# Antibody recognition of a bacterial helix-turn-helix domain-containing protein

Target (residues unprefixed): MFKGDSLKYIRTLHGMSRKELAEKIKVTEQMIWQYEVKNDMPDMKKVYDLSRILHVRTRFFFNEKTEYFYDKKIIQETIAFRSLNQSTSTKLLNKQHM

Starting Fv (heavy chain H:, light chain L:, each numbered sequentially): VH: EVKLDETGGGLVQPGRPMKLSCVASGFTDNNYEINWVRQSPEKGLEWVAQIESKKFFYETYYSDSVKGRFTISRDDSKSSVYLQMNNLRAEDMGIYYCTSKEKDTDYWGQGTLVTVSA VL: DVVMTQTPLSLPVSLGDQASISCRSSQSLVDKKGINRLHWYLQKPGQSPKLLIYKASNRASGVPDRFSGSGSGTDFTLKISRVEAEDLGVYFCSQDVTESPTFGGGTKLEIK

All structures and binding outcomes here were predicted, and none was tested by experiment.

## Trial 1: H:E52R and L:E99S

Relative to the parent, the starting design, H:E52R with L:E99S was predicted to bind far worse. H:Glu52 in CDR-H2 had formed a salt bridge with the target's Lys8. L:Glu99 in CDR-L3 had formed another with Arg18, while lying against Trp33 and near the like-charged Glu29. The variant could not be placed reliably, plausibly because both acids were gone and an arginine now faced a lysine.

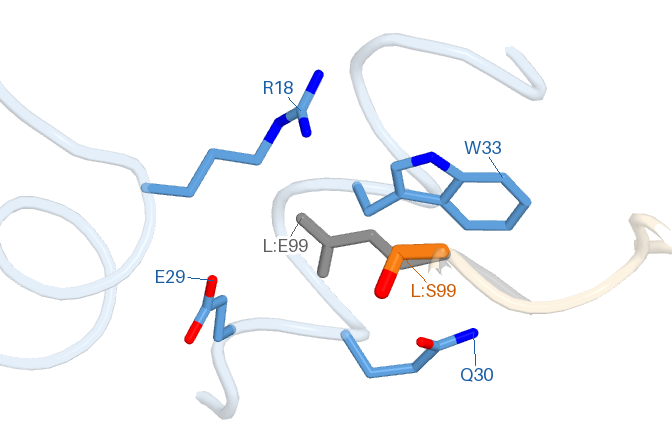
L:E99S near Arg18, Glu29, Gln30 and Trp33, overlaid on the parent's pose, with the old side chain gray, the new one orange and target residues blue. Dashes in these pictures mark polar contacts in a single prediction; the text counts only contacts that most of the models share.

## Trial 2: L:R37Y

The L:R37Y variant was expected to associate far more readily and became the parent. In CDR-L1, L:Arg37 had held a positive charge close to Lys38, whereas tyrosine rested against that lysine. L:Asp96 also gained a salt bridge to Lys38, and L:Val97 a backbone hydrogen bond to Gln34. Relief of repulsion probably let the light chain settle against this helix.

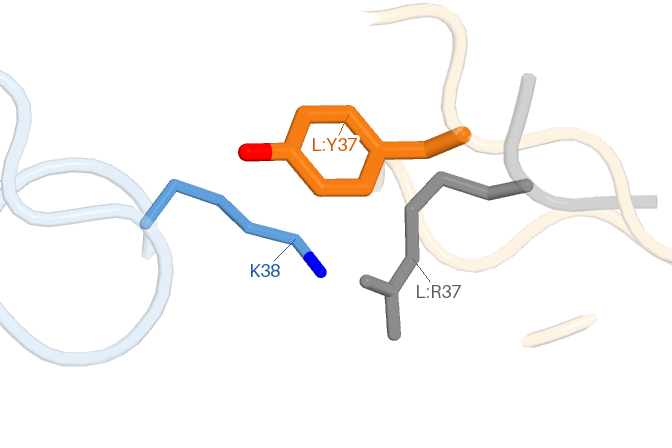
L:R37Y beside Lys38.

## Trial 3: L:K33F and L:T98N

The computed effect of L:K33F with L:T98N on binding was negative. L:Lys33 in CDR-L1 had donated a hydrogen bond to the Lys38 backbone, which a phenylalanine side chain cannot do, and the ring found no stable partner. L:Asn98 touched Gln30 as threonine had, but the flanking L:Val97 and L:Glu99 lost their backbone hydrogen bonds to it. Either substitution could have been responsible.

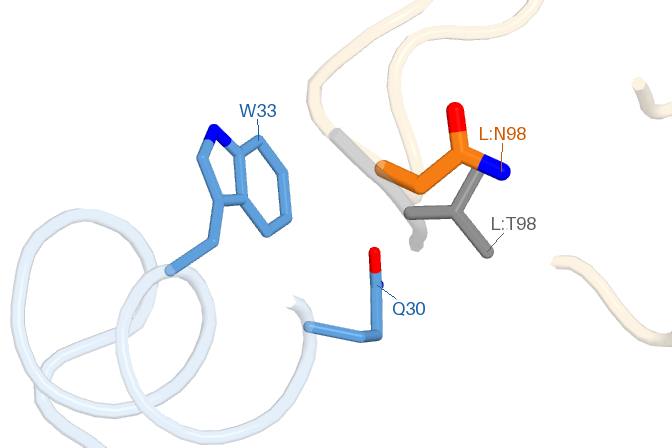
L:T98N with Gln30 and Trp33.

## Trial 4: H:E52F and H:F56Y

Compared with the parent, H:E52F with H:F56Y was predicted to bind worse. H:Phe52 lay against Lys8 without pairing with its charge, and H:Glu59 took up a salt bridge there. H:Phe56 had covered Asp5, Lys8 and Tyr9, but tyrosine kept only the last two. The L:Glu99 bond to Gln30 also disappeared. The substitute salt bridge apparently did not offset these losses.

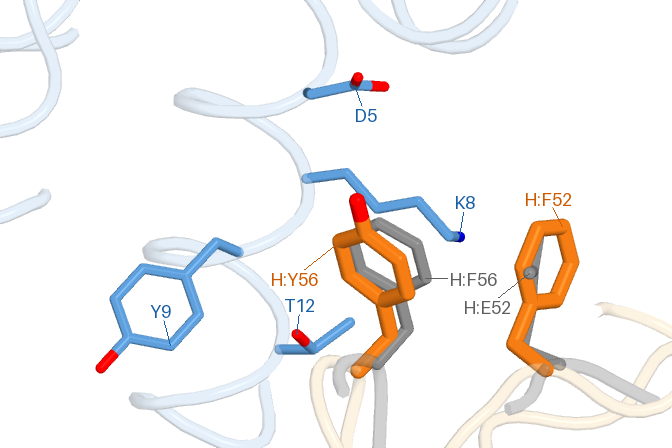
H:F56Y and H:E52F with Asp5, Lys8, Tyr9 and Thr12.

## Trial 5: H:Y58P

With H:Y58P, modelled association was weaker. H:Tyr58 in CDR-H2 had leaned on Gln86, whereas proline made no lasting contact. H:Lys55 replaced H:Phe57 against Tyr9, and L:Glu99 lost its bond to Gln30. Proline's short reach and constrained backbone may both have unsettled the loop.

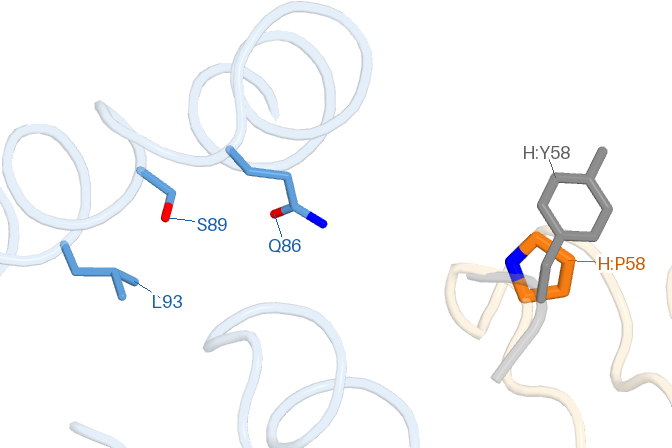
H:Y58P with Gln86, Ser89 and Leu93.

## Trial 6: H:E33P and H:Y58W

Combining H:E33P and H:Y58W left computed binding about level, and the parent was kept. Neither residue at H:33, in CDR-H1, engaged the target steadily. The larger ring of H:Trp58 retained Gln86 and reached Ser83. In a shifted pose, H:Glu52 lay against Lys8, H:Lys54 met Ser83 and H:Lys55 paired with Asp5, while L:Glu99 lost its bond to Gln30. The added contacts brought no net advantage.

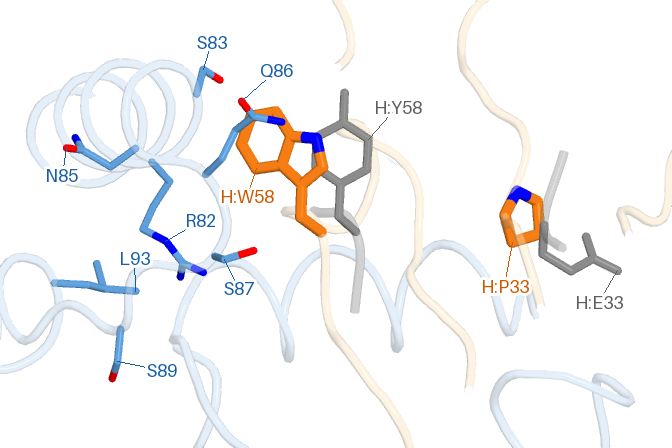
H:Y58W and H:E33P, with target residues including Arg82, Ser83 and Gln86.

## Trial 7: L:Y37F

Relative to the parent, L:Y37F was predicted to bind about equally and was not adopted. Phenylalanine lay against Lys38 as tyrosine had. The hydroxyl therefore seemed dispensable, consistent with the earlier gain having come from replacing a positive charge with a neutral side chain.

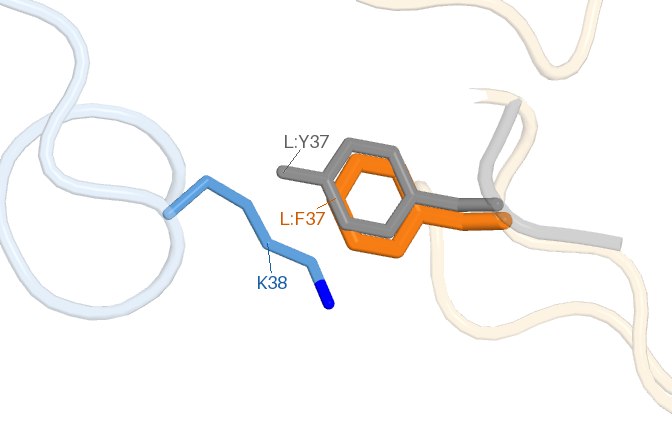
L:Y37F beside Lys38.

## Trial 8: H:Y58R

The H:Y58R variant was expected to associate less readily than the parent. Arginine did not maintain tyrosine's contact with Gln86, and the L:Glu99 bond to Gln30 was lost. Length alone seemed insufficient here, since a flexible, charged chain lacks the broad face of an aromatic ring.

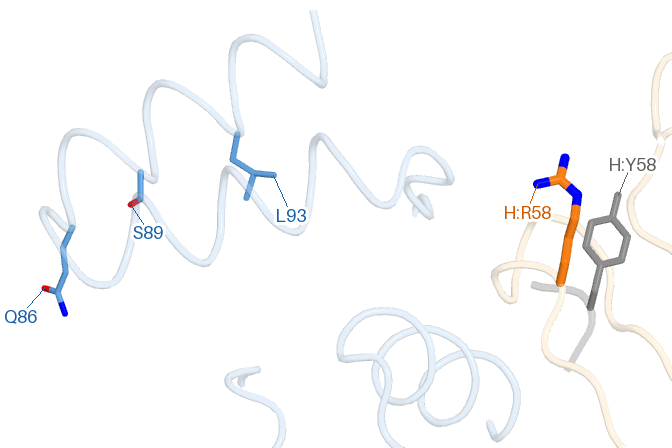
H:Y58R with Gln86, Ser89 and Leu93.

## Trial 9: H:F56E and L:T98F

For H:F56E with L:T98F, the computed outcome was strongly negative for binding, and no dependable pose emerged. The first substitution exchanged the ring covering Asp5, Lys8 and Tyr9 for an acid that Asp5 could repel. The second put a bulky ring where a small threonine had met Gln30. Their effects could not be separated.

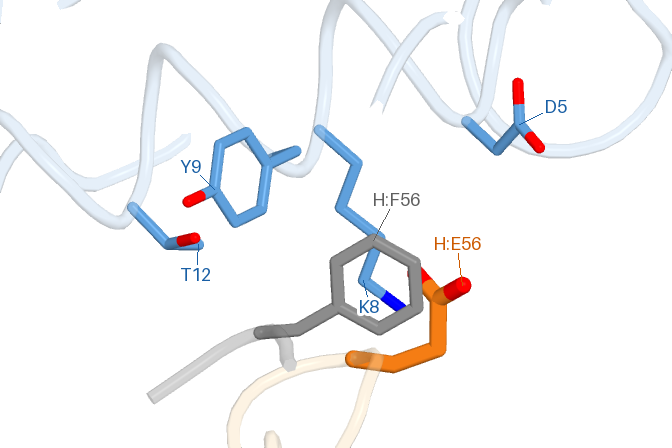
H:F56E with Asp5, Lys8, Tyr9 and Thr12.

## Trial 10: H:F57G and H:Y58F

Against the parent, H:F57G with H:Y58F was predicted to bind worse. H:Phe57 had nestled among Tyr9, Thr12, Leu13 and Arg82, but glycine only grazed Thr12, and H:Phe58 did not hold Gln86. The pose moved, H:Lys55 met Tyr9, and L:Val97, L:Thr98 and L:Glu99 all lost their interactions with Gln30. Removing the ring at H:57 was a plausible cause, though it was not tested alone.

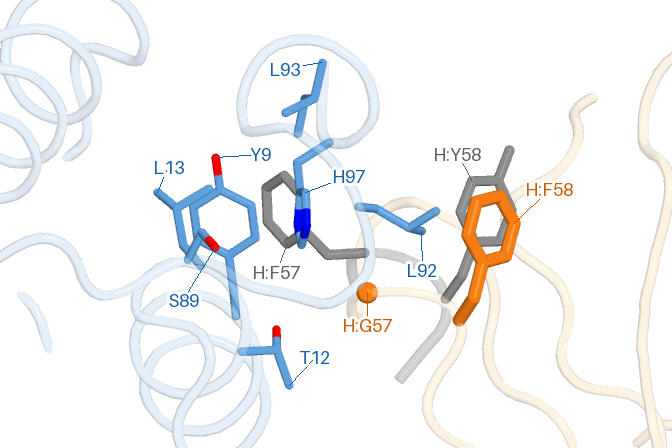
H:F57G and H:Y58F, with target residues including Tyr9, Thr12 and Leu13.

## Trial 11: H:I51H

Modelled association was weaker with H:I51H. Neither isoleucine nor histidine at this CDR-H2 position touched the target consistently, and the only change was added packing between H:Glu52 and Lys8. The contacts did not explain the result.

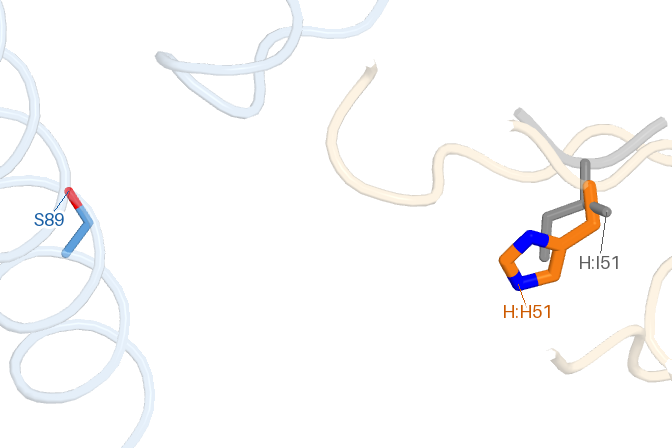
H:I51H with Ser89.

## Trial 12: L:K32F and L:E99V

The computed effect of L:K32F with L:E99V on binding was strongly unfavorable, and the pose became uncertain. L:Lys32 in CDR-L1 had formed a salt bridge with Asp40 in a target loop, and L:Glu99 one with Arg18. Hydrophobic side chains could replace neither. Any relief from removing the acid near Glu29 was apparently outweighed.

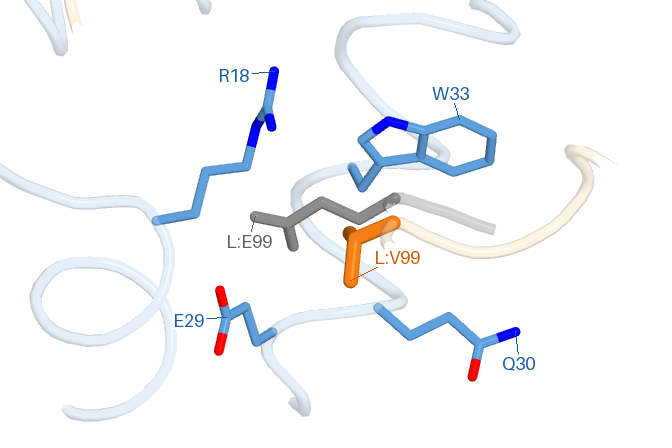
L:E99V with Arg18, Glu29, Gln30 and Trp33.

## Trial 13: L:Y37N and L:D96Y

Relative to the parent, L:Y37N with L:D96Y was predicted to bind better, and both were carried forward. L:Asn37 hydrogen-bonded to Lys38 where tyrosine had simply rested. In CDR-L3, L:Tyr96 gave up aspartate's salt bridge to Lys38 but kept the backbone hydrogen bond and lay against Trp33 and Val37. L:Lys33 gained contact with Asn39. The pair seemed to give the lysine a polar partner while covering nearby nonpolar surface.

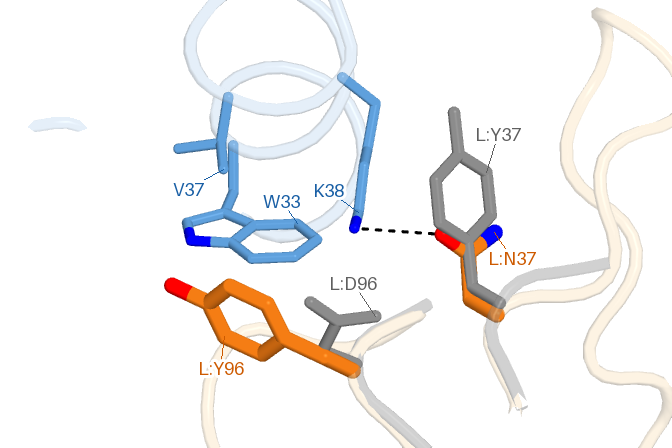
L:D96Y and L:Y37N with Trp33, Val37 and Lys38.

## Trial 14: L:K33F and L:Y96D

The variant carrying L:K33F and L:Y96D was expected to associate less readily than the new parent. L:Phe33 lost lysine's contact with Asn39 and only brushed Asp40. L:Asp96 recovered the Lys38 salt bridge at the expense of Trp33 and Val37, and L:Val97 lost its backbone bond to Gln34. Neither substitution could be blamed alone.

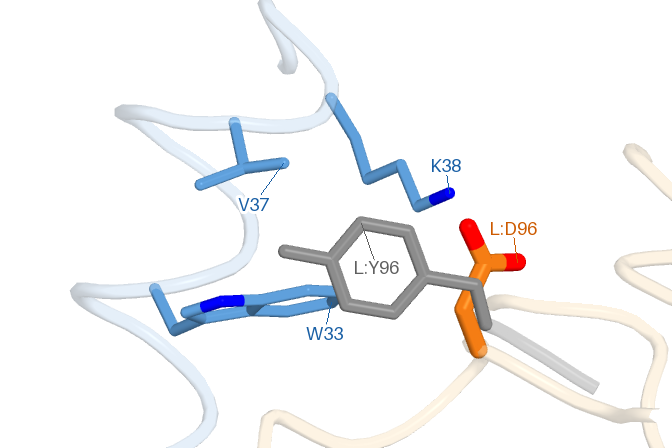
L:Y96D with Trp33, Val37 and Lys38.

## Trial 15: H:Y58W and L:Y96D

The computed outcome of H:Y58W with L:Y96D was essentially flat for binding, so the parent stayed. Tryptophan preserved the Gln86 contact, and L:Asp96 again traded Trp33 and Val37 for the salt bridge. Unless tryptophan masked a loss, the two options at L:96 were comparable, which cast suspicion on L:K33F in the preceding trial.

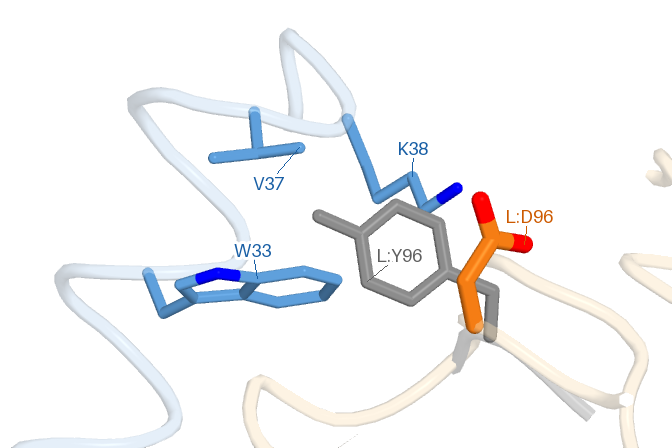
L:Y96D shown against Trp33, Val37 and Lys38.

## Trial 16: H:Y58D

Compared with the parent, H:Y58D was predicted to bind worse. The short, charged aspartate lost tyrosine's contact with Gln86 and formed no other. Like proline and arginine, it probably lacked the surface needed there.

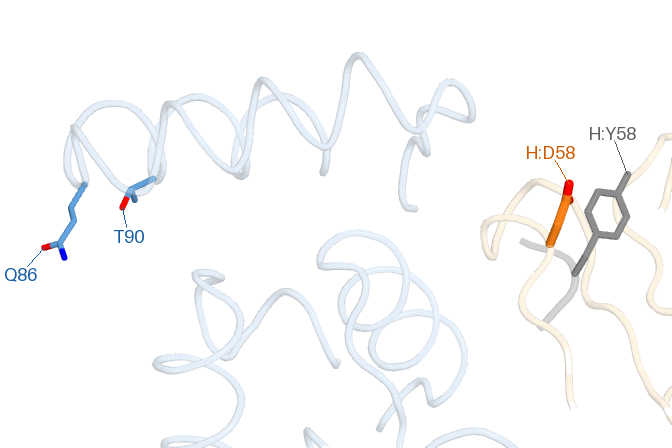
H:Y58D with Gln86 and Thr90.

## What the target favors

The best design came from trial 13 and differed from the start by L:R37N and L:D96Y. It was predicted to bind far better than the start, with moderate confidence in the modelled interface.

Final design: VH: EVKLDETGGGLVQPGRPMKLSCVASGFTDNNYEINWVRQSPEKGLEWVAQIESKKFFYETYYSDSVKGRFTISRDDSKSSVYLQMNNLRAEDMGIYYCTSKEKDTDYWGQGTLVTVSA VL: DVVMTQTPLSLPVSLGDQASISCRSSQSLVDKKGINNLHWYLQKPGQSPKLLIYKASNRASGVPDRFSGSGSGTDFTLKISRVEAEDLGVYFCSQYVTESPTFGGGTKLEIK

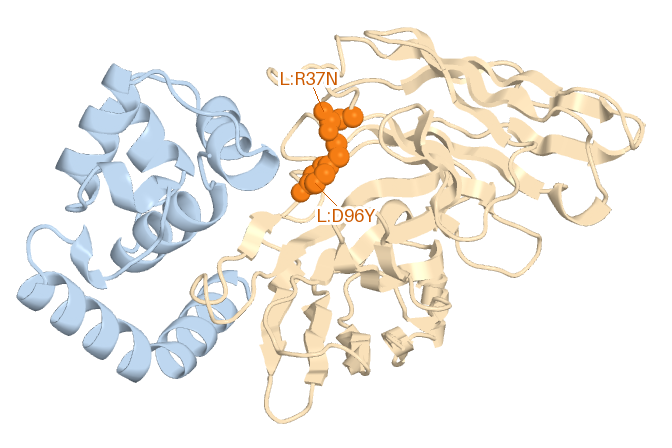
The final complex, with the target pale blue, the binder pale orange and side chains that differ from the start as orange spheres.

The predictions favored a neutral residue at L:37, beside Lys38. Tyrosine, phenylalanine and asparagine all served, and replacing arginine gave the clearest gain. At L:96, either tyrosine against Trp33 and Val37 or aspartate paired with Lys38 appeared acceptable.

On the heavy chain, they favored aromatic rings: H:Phe56 over Asp5, Lys8 and Tyr9, H:Phe57 among Tyr9, Thr12, Leu13 and Arg82, and tyrosine or tryptophan at H:58 against Gln86.

Complementary charges accompanied this packing, with H:Glu52 opposite Lys8, L:Glu99 opposite Arg18 and L:Lys32 opposite Asp40. The favored design also kept L:Lys33 by Asn39, a small L:Thr98 by Gln30, and CDR-L3 backbone bonds to Gln30 and Gln34. Support for these residues, and for H:Phe56 and H:Phe57, came from paired substitutions. H:Glu59, paired with Arg11, and the framework residue H:Tyr61, bonded to Arg18, were never varied.

The predictions argued against a positive charge at L:37, proline or charged residues at H:58, histidine at H:51, and removing salt-bridging side chains in pairs.